How does a small protein take hold of a surface that is partly oily and partly charged? The target here is the bacterial small ribosomal subunit protein bS6, and the site mixes nonpolar and aromatic side chains with a glutamate and several arginines. Covering nonpolar groups releases water, but covering a charge is costly unless it finds a partner. Our binder, a nanobody, has to manage both at once.

The target sequence: MIIERRCRMHKYEAMVIVKPDLSDEDKKILFKQIDDAIVKNGGQITQSGVWAERRKLYFPIKKFMEGIYYLSAFTAPAAAVKEVRSIFRINENILRVLFTRMDN

The starting nanobody: EVQLVESGGGQVETGGSLRLSCQASGSIFGIFLMAWFRQRPGKEREFVATIISSDGETTYGSSVKGRFTISRDNAKSTVYLQMNSLKPEDTAVYYCYALSVYGDSWGQGTQVTVSS

The two are predicted to dock like this:
Amino acid sequence: MIIERRCRMHKYEAMVIVKPDLSDEDKKILFKQIDDAIVKNGGQITQSGVWAERRKLYFPIKKFMEGIYYLSAFTAPAAAVKEVRSIFRINENILRVLFTRMDN
Amino acid sequence: EVQLVESGGGQVETGGSLRLSCQASGSIFGIFLMAWFRQRPGKEREFVATIISSDGETTYGSSVKGRFTISRDNAKSTVYLQMNSLKPEDTAVYYCYALSVYGDSWGQGTQVTVSS
């Protein structure tokens, strides 16, 4: 049974920047983990995919000068974003996570 | 698309201060971060400062840390760069930058000249 909470759903996009040197298999596993974390925390993904395959970082992160940019569009309560951000920040293959709220 | 317009550049003496402004317009709800870059004469464009839209976290280039401060006014969709203790080496064209769901957006740049 899903516990219903009176939480407003908002439209978000997450830009997740990941290590550029992952194998194709490890990338697929990581992208699934990203989407699964969003869904597990009450999000509903409307679209996701690689936004840029290899793109310069605005400054180096962990000696990486480039990253793979994975974009996920989803709806979720605001509390989900906080939890998902925490999950992504401890993942060693994620260099940066950026969120923006899309709805008014 | 996101449009960016810088202002506040000019000439100032060593040790002086300037405040740059960057106003964003267009699809501003989709912005992930805003930043300042600069291009010194004969050099490549280099990172100065960034501010993350969702939490306000800031990061600075090593050459400006402690002297420059990036900040924002969400009501005006504007990001600022307060530049203190200016040196001749800070002479450059300063560019506002935004990363959004639509890609990179750059301003036209504003000249800062620091005289001896």
């Amino acid at each position: 049974m899903i516990i219903e909470r009176r939480c407003r759903m908002h439209k978000y996009e997450a830009m997740v920047i990941v290590k550029p040197d992952l194998s194709d298999e490890d990338k697929k596993i990581l992208f699934k983990q990203i989407d699964d974390a969003i869904v597990k925390n009450g999000g509903q993904i409307t679209q996701s995919g690689v936004w840029a395959e290899r793109r310069k970082l605005y400054f180096p992160i962990k000696k990486f000068m480039e990253g793979i940019y994975y974009l996920s569009a989803f709806t979720a309560p605001a509390a989900a974003v906080k939890e998902v951000r925490s999950i992504f920040r401890i993942n060693e293959n994620i260099l940066r996570v950026l969120f923006t709220r899309m709805d008014n | 698309e996101v449009q960016l317009v810088e202002s506040g550049g000019g000439q100032v003496e060593t040790g002086g201060s300037l405040r740059l402004s960057c106003q964003a317009s267009g699809s501003i709800f989709g912005i992930f971060l805003m930043a300042w870059f600069r291009q010194r004469p004969g050099k490549e464009r280099e990172f100065v400062a960034t501010i993350i839209s969702s939490d306000g976290e800031t990061t600075y280039g090593s050459s400006v840390k402690g002297r420059f401060t990036i900040s924002r006014d969400n009501a005006k969709s504007t990001v600022y760069l307060q530049m203190n203790s200016l040196k001749p080496e800070d002479t450059a064209v300063y560019y506002c930058y935004a990363l959004s769901v639509y890609g990179d957006s750059w301003g036209q740049g504003t000249q800062v000249t620091v005289s001896s």

All structures and outcomes here come from computation, so take them as probable but untested by experiment. Residues are numbered sequentially along each chain, with no antibody numbering scheme.

At the outset, the binder's CDR1 loop lies against the target's strands, CDR2 reaches from a helix to the loop carrying the target's Tyr58 and Phe59, and CDR3 sits by the target's Glu13 and Trp51. Each step makes one or more substitutions in the current lead, the best design so far, and is compared with it.

What does Leu33Phe do in CDR1?

Prediction: It ranks level with the starting design, which remains the lead. The binder's leucine rests against the target's Tyr58, and phenylalanine keeps that contact while also reaching the target's Leu98. Meanwhile the binder's Thr50 loses its hold on Tyr58, so gain and loss may cancel.

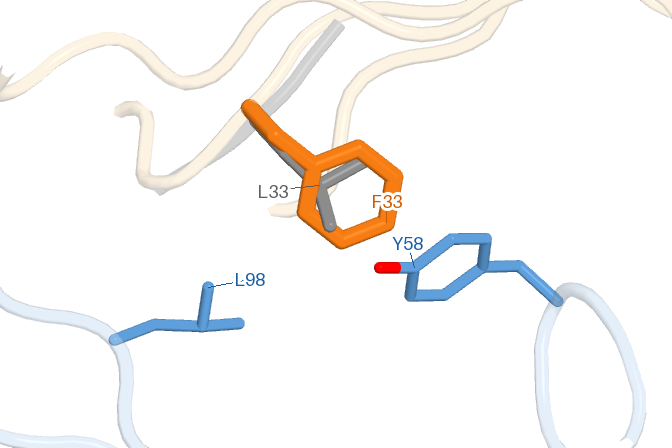
Leu33Phe beside the target's Tyr58 and Leu98, with the old side chain in gray, the new one in orange and target residues in blue. Each close-up shows one of several predicted models, with close polar atoms joined by dashes; the discussion ignores those that don't recur across predictions.

And Phe29Tyr, in the same loop?

Prediction: The ranking barely moves, and the lead stands. Either ring lies against the target's Asn104, while the backbone hydrogen-bonds to the target's Thr100. Tyrosine's hydroxyl adds no new interaction.

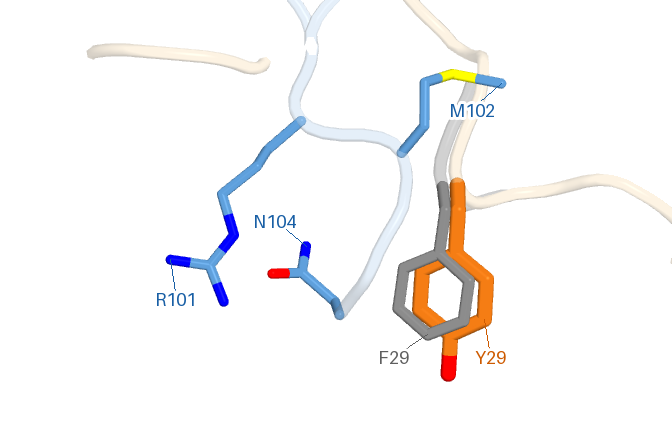
Phe29Tyr with the target's Arg101, Met102 and Asn104.

What follows from Phe32Thr, also in CDR1?

Prediction: The variant is far inferior by the score and is dropped. The binder's Phe32 nestles among the target's Glu13, Ala14, Met15, Leu71, Leu98, Phe99 and Thr100. With threonine, the nanobody can no longer be placed reliably on the target. A short, polar side chain presumably cannot cover the largely nonpolar patch that the ring fills.

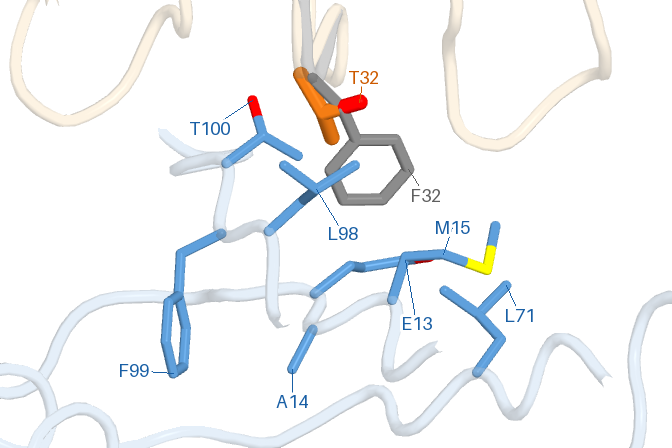
Phe32Thr, laid onto the earlier design's pose, among target residues including Met15, Leu71, Leu98 and Phe99.

Turning to CDR3, how does Val101His fare?

Prediction: It ranks higher and becomes the current lead. The binder's valine only presses against the target's Glu13 and Met102. Histidine gives up Met102 but hydrogen-bonds to Glu13, and its backbone bonds to the target's Trp51. Elsewhere, the binder's Phe29 loses its backbone bond to the target's Thr100, Phe32 leaves the target's Ala14, and Thr50 leaves the target's Tyr58. Giving a covered carboxylate a hydrogen-bond donor plausibly outweighs these losses.

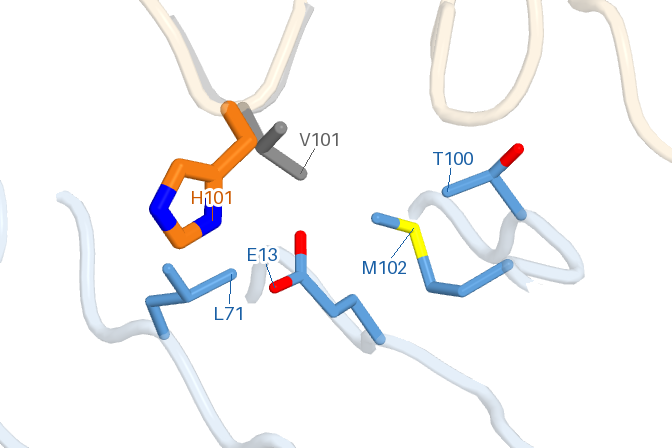
Val101His with the target's Glu13, Leu71, Thr100 and Met102.

With that histidine in place, what comes of Phe29Tyr?

Prediction: No real difference emerges, so phenylalanine stays. Tyrosine keeps the contact with the target's Asn104 and recovers the backbone bond to the target's Thr100, while the binder's Thr50 returns to the target's Tyr58. Since neither recovery lifts the ranking, both interactions appear to be minor.

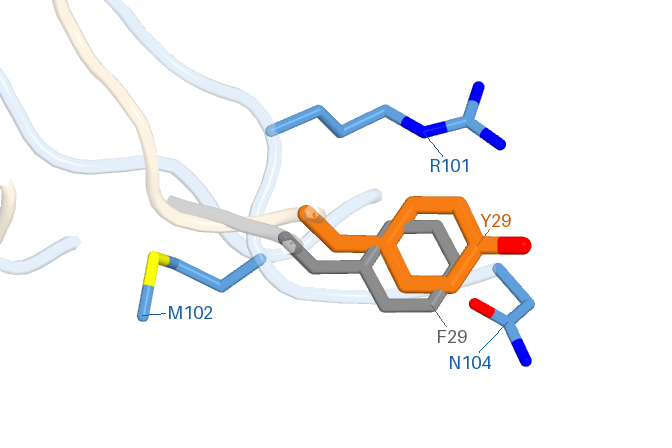
Phe29Tyr near the target's Arg101, Met102 and Asn104.

What about Leu33Phe + Ser100Thr, one in CDR1 and one in CDR3?

Prediction: The pair is expected to help, and both substitutions are carried forward. In this background the binder's Leu33 touches the target's Phe59 and Leu98, whereas phenylalanine lies against Tyr58 and Leu98. The binder's residue 100 only grazes the target's Trp51, as serine or as threonine. Ring-against-ring packing is a tempting explanation, but Leu33Phe alone was neutral in the starting design, and Ser100Thr has not been tested alone. We cannot credit either separately.

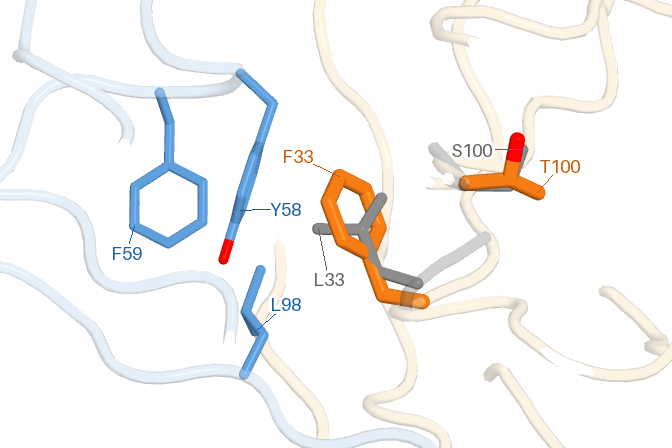
Leu33Phe + Ser100Thr with the target's Tyr58, Phe59 and Leu98.

How does the interface respond to Thr50Arg in CDR2?

Prediction: The design ranks much lower, and threonine is retained. The binder's Thr50 sits against the target's Phe59. Arginine instead lies along the target's Tyr58 and hydrogen-bonds to it, but also brings a positive charge close to the target's Arg96. Repulsion, perhaps with crowding, is the likely cost. A new hydrogen bond has to be judged together with its surroundings.

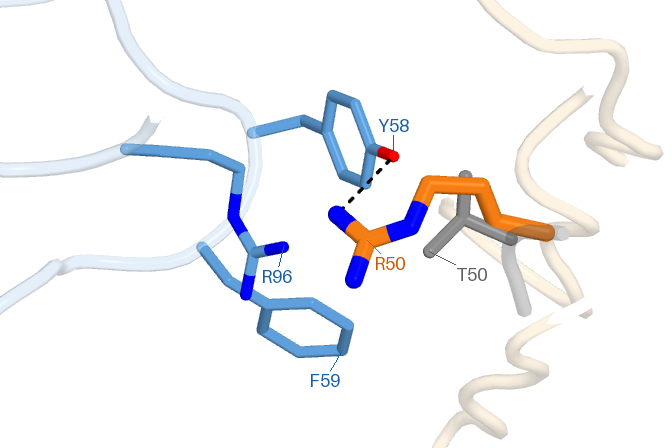
Thr50Arg with the target's Tyr58, Phe59 and Arg96.

Where does Phe29Tyr stand against this newer lead?

Prediction: It ties again and is not adopted. The binder's Phe29 now only brushes the target's Arg101 and Asp103, while tyrosine contacts the target's Asn104 and hydrogen-bonds to it. Those residues form the target's tail, where a bond probably competes with water and earns little.

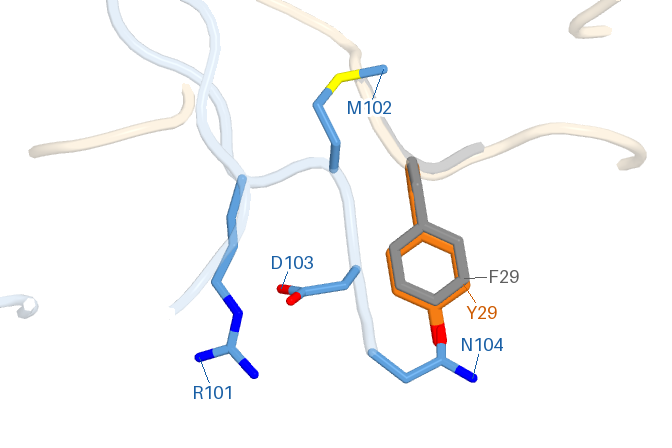
Phe29Tyr with the target's Arg101, Met102, Asp103 and Asn104.

What happens with Glu57Gln + Tyr97Glu, in CDR2 and CDR3 respectively?

Prediction: Together they are expected neither to help nor to hurt, and the lead is unchanged. The binder's Glu57 forms a salt bridge with the target's Arg89, which neutral glutamine gives up, keeping just a glancing contact with the target's Arg96. The binder's Tyr97 hydrogen-bonds to the target's Arg55, whereas glutamate touches and bonds to the target's Tyr58. Each change may be small, or one may offset the other.

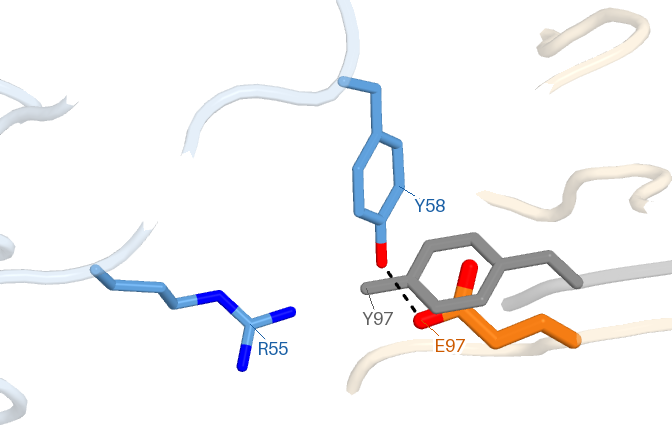
Tyr97Glu with the target's Arg55 and Tyr58.

What is the effect of Thr59Trp in CDR2?

Prediction: By the score it is about equal, so the lead keeps its threonine. Both side chains rest on the target's Phe59. The much larger indole finds no additional partner, which suggests that there is room here but little to gain from filling it.

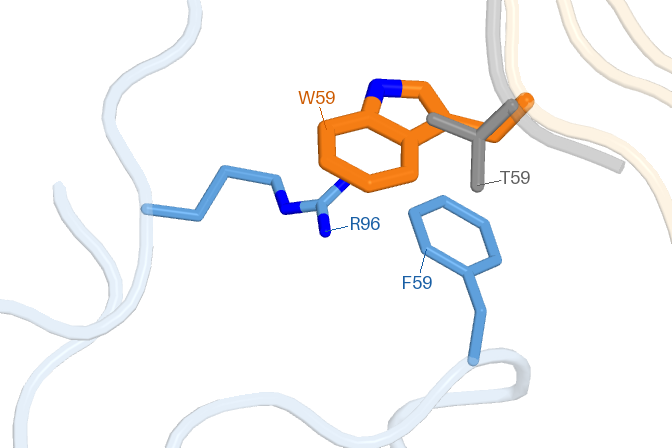
Thr59Trp with the target's Phe59 and Arg96.

Back in CDR1, how does Phe29Leu compare?

Prediction: This substitution leaves the rank essentially where it was and is set aside. The binder's phenylalanine skims the target's Arg101 and Asp103, and leucine skims Arg101, Met102 and Asn104. With phenylalanine, tyrosine and leucine all doing about equally well, this position seems to be at the margin of the interface.

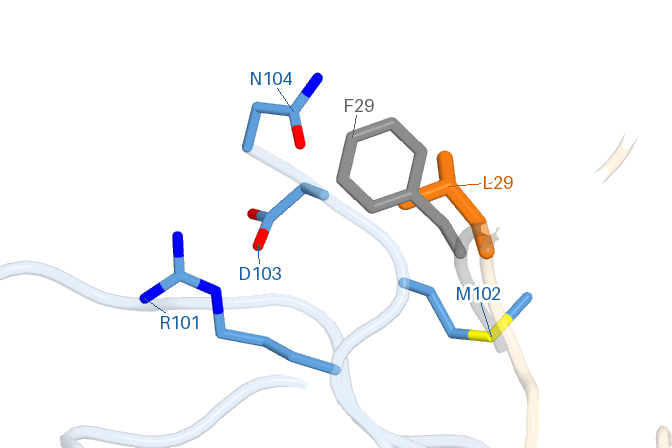
Phe29Leu beside the target's Arg101, Met102, Asp103 and Asn104.

What does Gly103Val do in CDR3?

Prediction: It is expected to hurt badly, and glycine stays. The binder's Gly103 lightly touches the target's Trp51, while valine makes no lasting contact with the target, although the binder's His101 gains one with the target's Leu71. These small shifts do not explain so large a drop. Glycine can adopt backbone angles that branched valine cannot, so the loop's shape may be at stake.

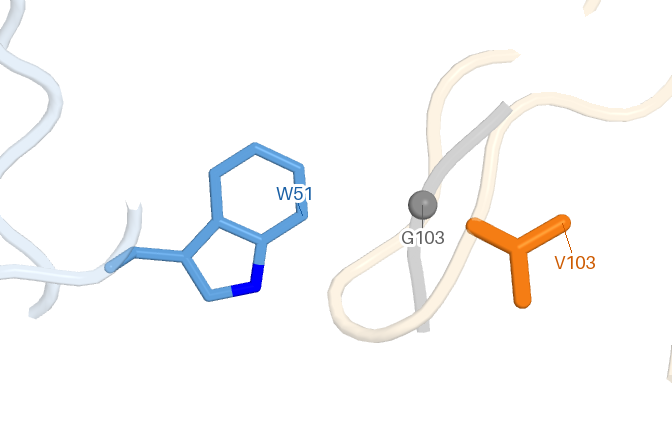
Gly103Val with the target's Trp51.

And Tyr102Phe, one residue earlier?

Prediction: The two designs rank alike, and the lead keeps tyrosine. Either ring makes only faint contact with the target's Trp51, so the hydroxyl seems to contribute little.

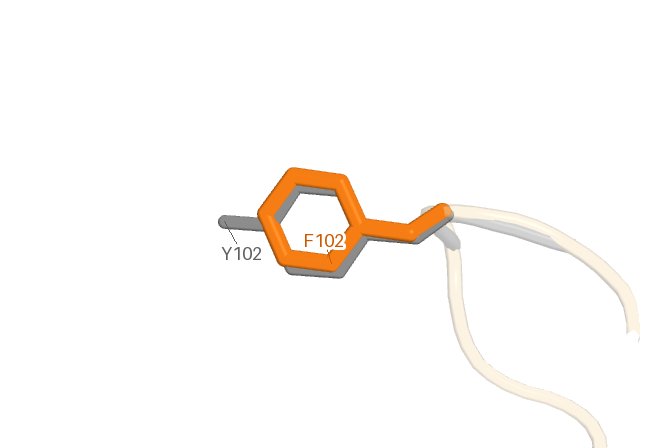
Tyr102Phe, with no target residue near enough to be drawn.

What if His101Val restores the starting residue at that CDR3 position?

Prediction: The reversal is inferior by the score, so histidine remains. Valine lies against the target's Glu13 and Met102 and keeps the backbone bond to the target's Trp51, and the binder's Gly30 even gains a backbone bond to the target's Thr100. What disappears is the hydrogen bond to Glu13. Because the Trp51 bond survives, this comparison points to the Glu13 bond as the likely source of histidine's advantage.

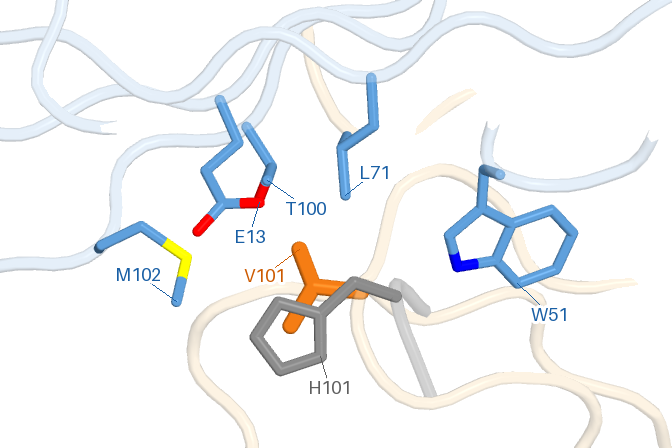
His101Val with the target's Glu13, Trp51, Leu71, Thr100 and Met102.

How does Phe32Ile fare in CDR1?

Prediction: It ranks far lower and is discarded. In the lead, the binder's Phe32 contacts the target's Glu13, Met15, Leu98, Phe99 and Thr100. With isoleucine, as with threonine, the modelled binding mode becomes uncertain. Isoleucine is thoroughly nonpolar, so hydrophobicity alone appears insufficient. Both replacements are smaller than phenylalanine and branch next to the backbone, which suggests that the ring's size and flat shape matter.

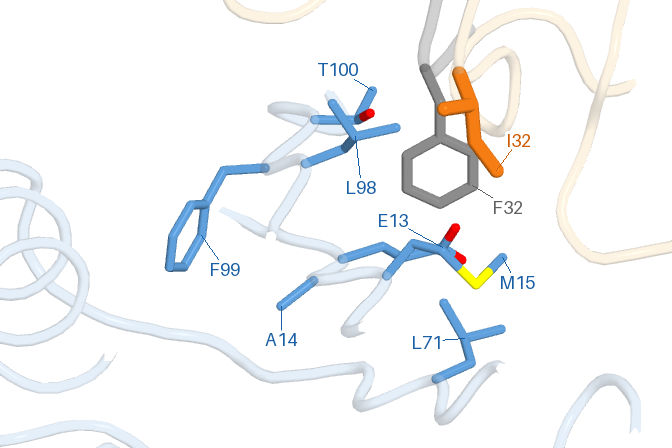
Phe32Ile among target residues including Glu13, Met15, Leu98, Phe99 and Thr100.

What comes of Ile52Ala in CDR2?

Prediction: The variant is superior by the score and takes over as the current lead. The binder's isoleucine packs against the target's Leu98, which alanine scarcely reaches. Less contact does not by itself explain a gain. Perhaps removing bulk lets neighbouring residues settle, including the binder's Phe33, which also leans on Leu98.

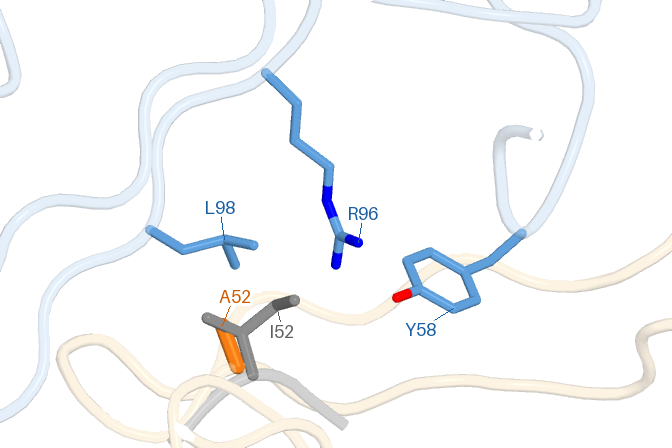
Ile52Ala with the target's Tyr58, Arg96 and Leu98.

What about Gly30Leu + Tyr102Ala, in CDR1 and CDR3?

Prediction: This pair is expected to hurt considerably, and neither substitution is kept. The binder's Gly30 makes a backbone-to-backbone hydrogen bond with the target's Arg101. Leucine loses it and lies against the target's Met102, while the binder's Phe29 gains a backbone bond to the target's Thr100. In CDR3, alanine lacks even the light touch of the binder's Tyr102 on the target's Trp51. Disturbed backbone pairing could be responsible, but so could the missing ring, and this step cannot separate them.

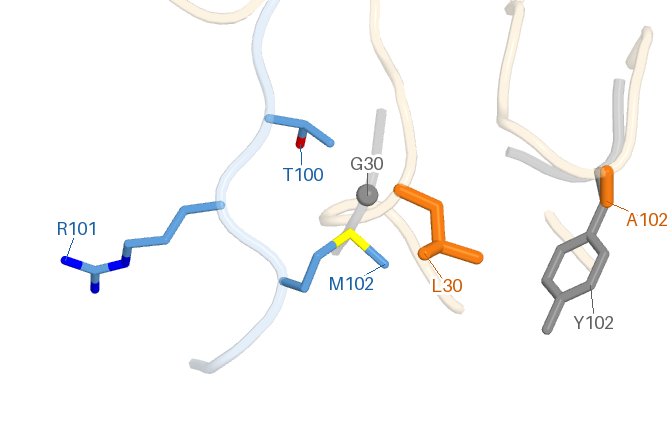
Gly30Leu + Tyr102Ala with the target's Thr100, Arg101 and Met102.

How does Phe33Leu + His101Pro compare, again spanning CDR1 and CDR3?

Prediction: The combination ranks lower, leaving the lead in place. At the binder's position 33, leucine keeps the target's Leu98 but loses Tyr58. At its position 101, proline touches the target's Glu13 and Met102 and preserves the backbone bond to Trp51, but cannot donate a hydrogen bond to Glu13. That echoes the result with valine, although the lost aromatic contact may share the blame.

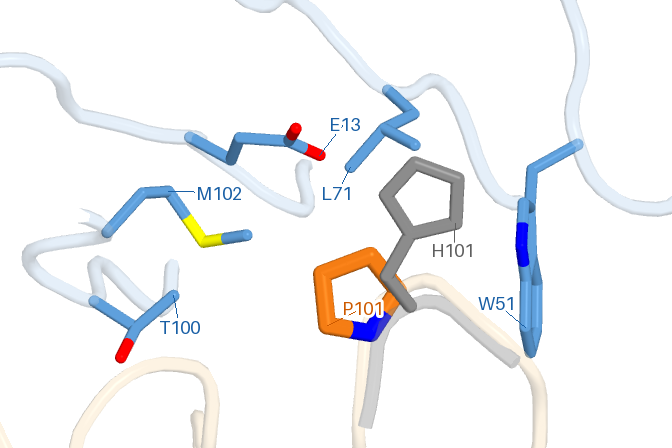
His101Pro with the target's Glu13, Trp51, Leu71, Thr100 and Met102.

The best design overall is therefore the lead reached with Ile52Ala. It carries Leu33Phe + Ile52Ala + Ser100Thr + Val101His, ranks far higher than the start, and has a confidently predicted interface.

Its sequence: EVQLVESGGGQVETGGSLRLSCQASGSIFGIFFMAWFRQRPGKEREFVATIASSDGETTYGSSVKGRFTISRDNAKSTVYLQMNSLKPEDTAVYYCYALTHYGDSWGQGTQVTVSS

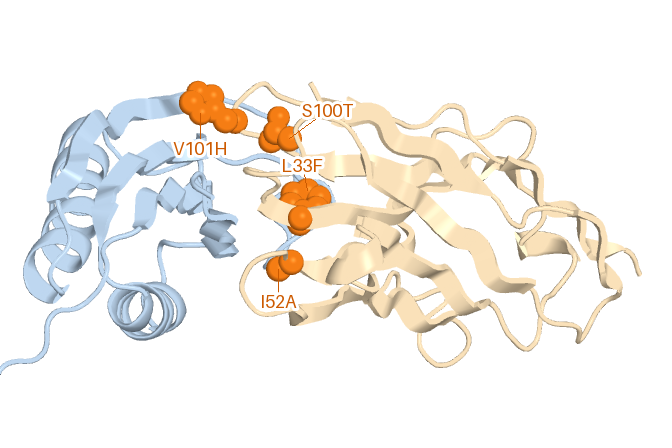
The whole final complex, with the target in pale blue, the binder in pale orange and the side chains that differ from the start as orange spheres.

So what does this target want from a binder? The predictions favor, above all, a broad aromatic ring at binder position 32, seated among the target's Met15, Leu71, Leu98 and Phe99. They also favor a hydrogen-bond donor, here histidine, at binder position 101 to meet the target's Glu13. Small alanine is preferred to isoleucine at binder position 52, and Phe33 and Thr100 are favored as a pair in the binder.

Around this core, the modelled binder's Gly30 and Ile31 make backbone bonds to the target's Arg101 and Thr100. Its Phe33, Phe37, Tyr97 and Leu99 gather around the target's Tyr58, and its Phe47 and Thr59 cover the target's Phe59. Acidic residues meet the arginines: the binder's Asp55 pairs with the target's Arg85 and Arg89, Glu57 with Arg89, and Asp104 with Arg55, though none of these salt bridges is tested on its own.

The predictions argue against small, branched side chains at binder position 32, arginine at 50 near the target's Arg96, valine in place of the binder's Gly103, and the combination Gly30Leu + Tyr102Ala. Binder positions 29 and 59 tolerate the alternatives tried, but extra bulk or an extra hydrogen bond there brings no predicted gain.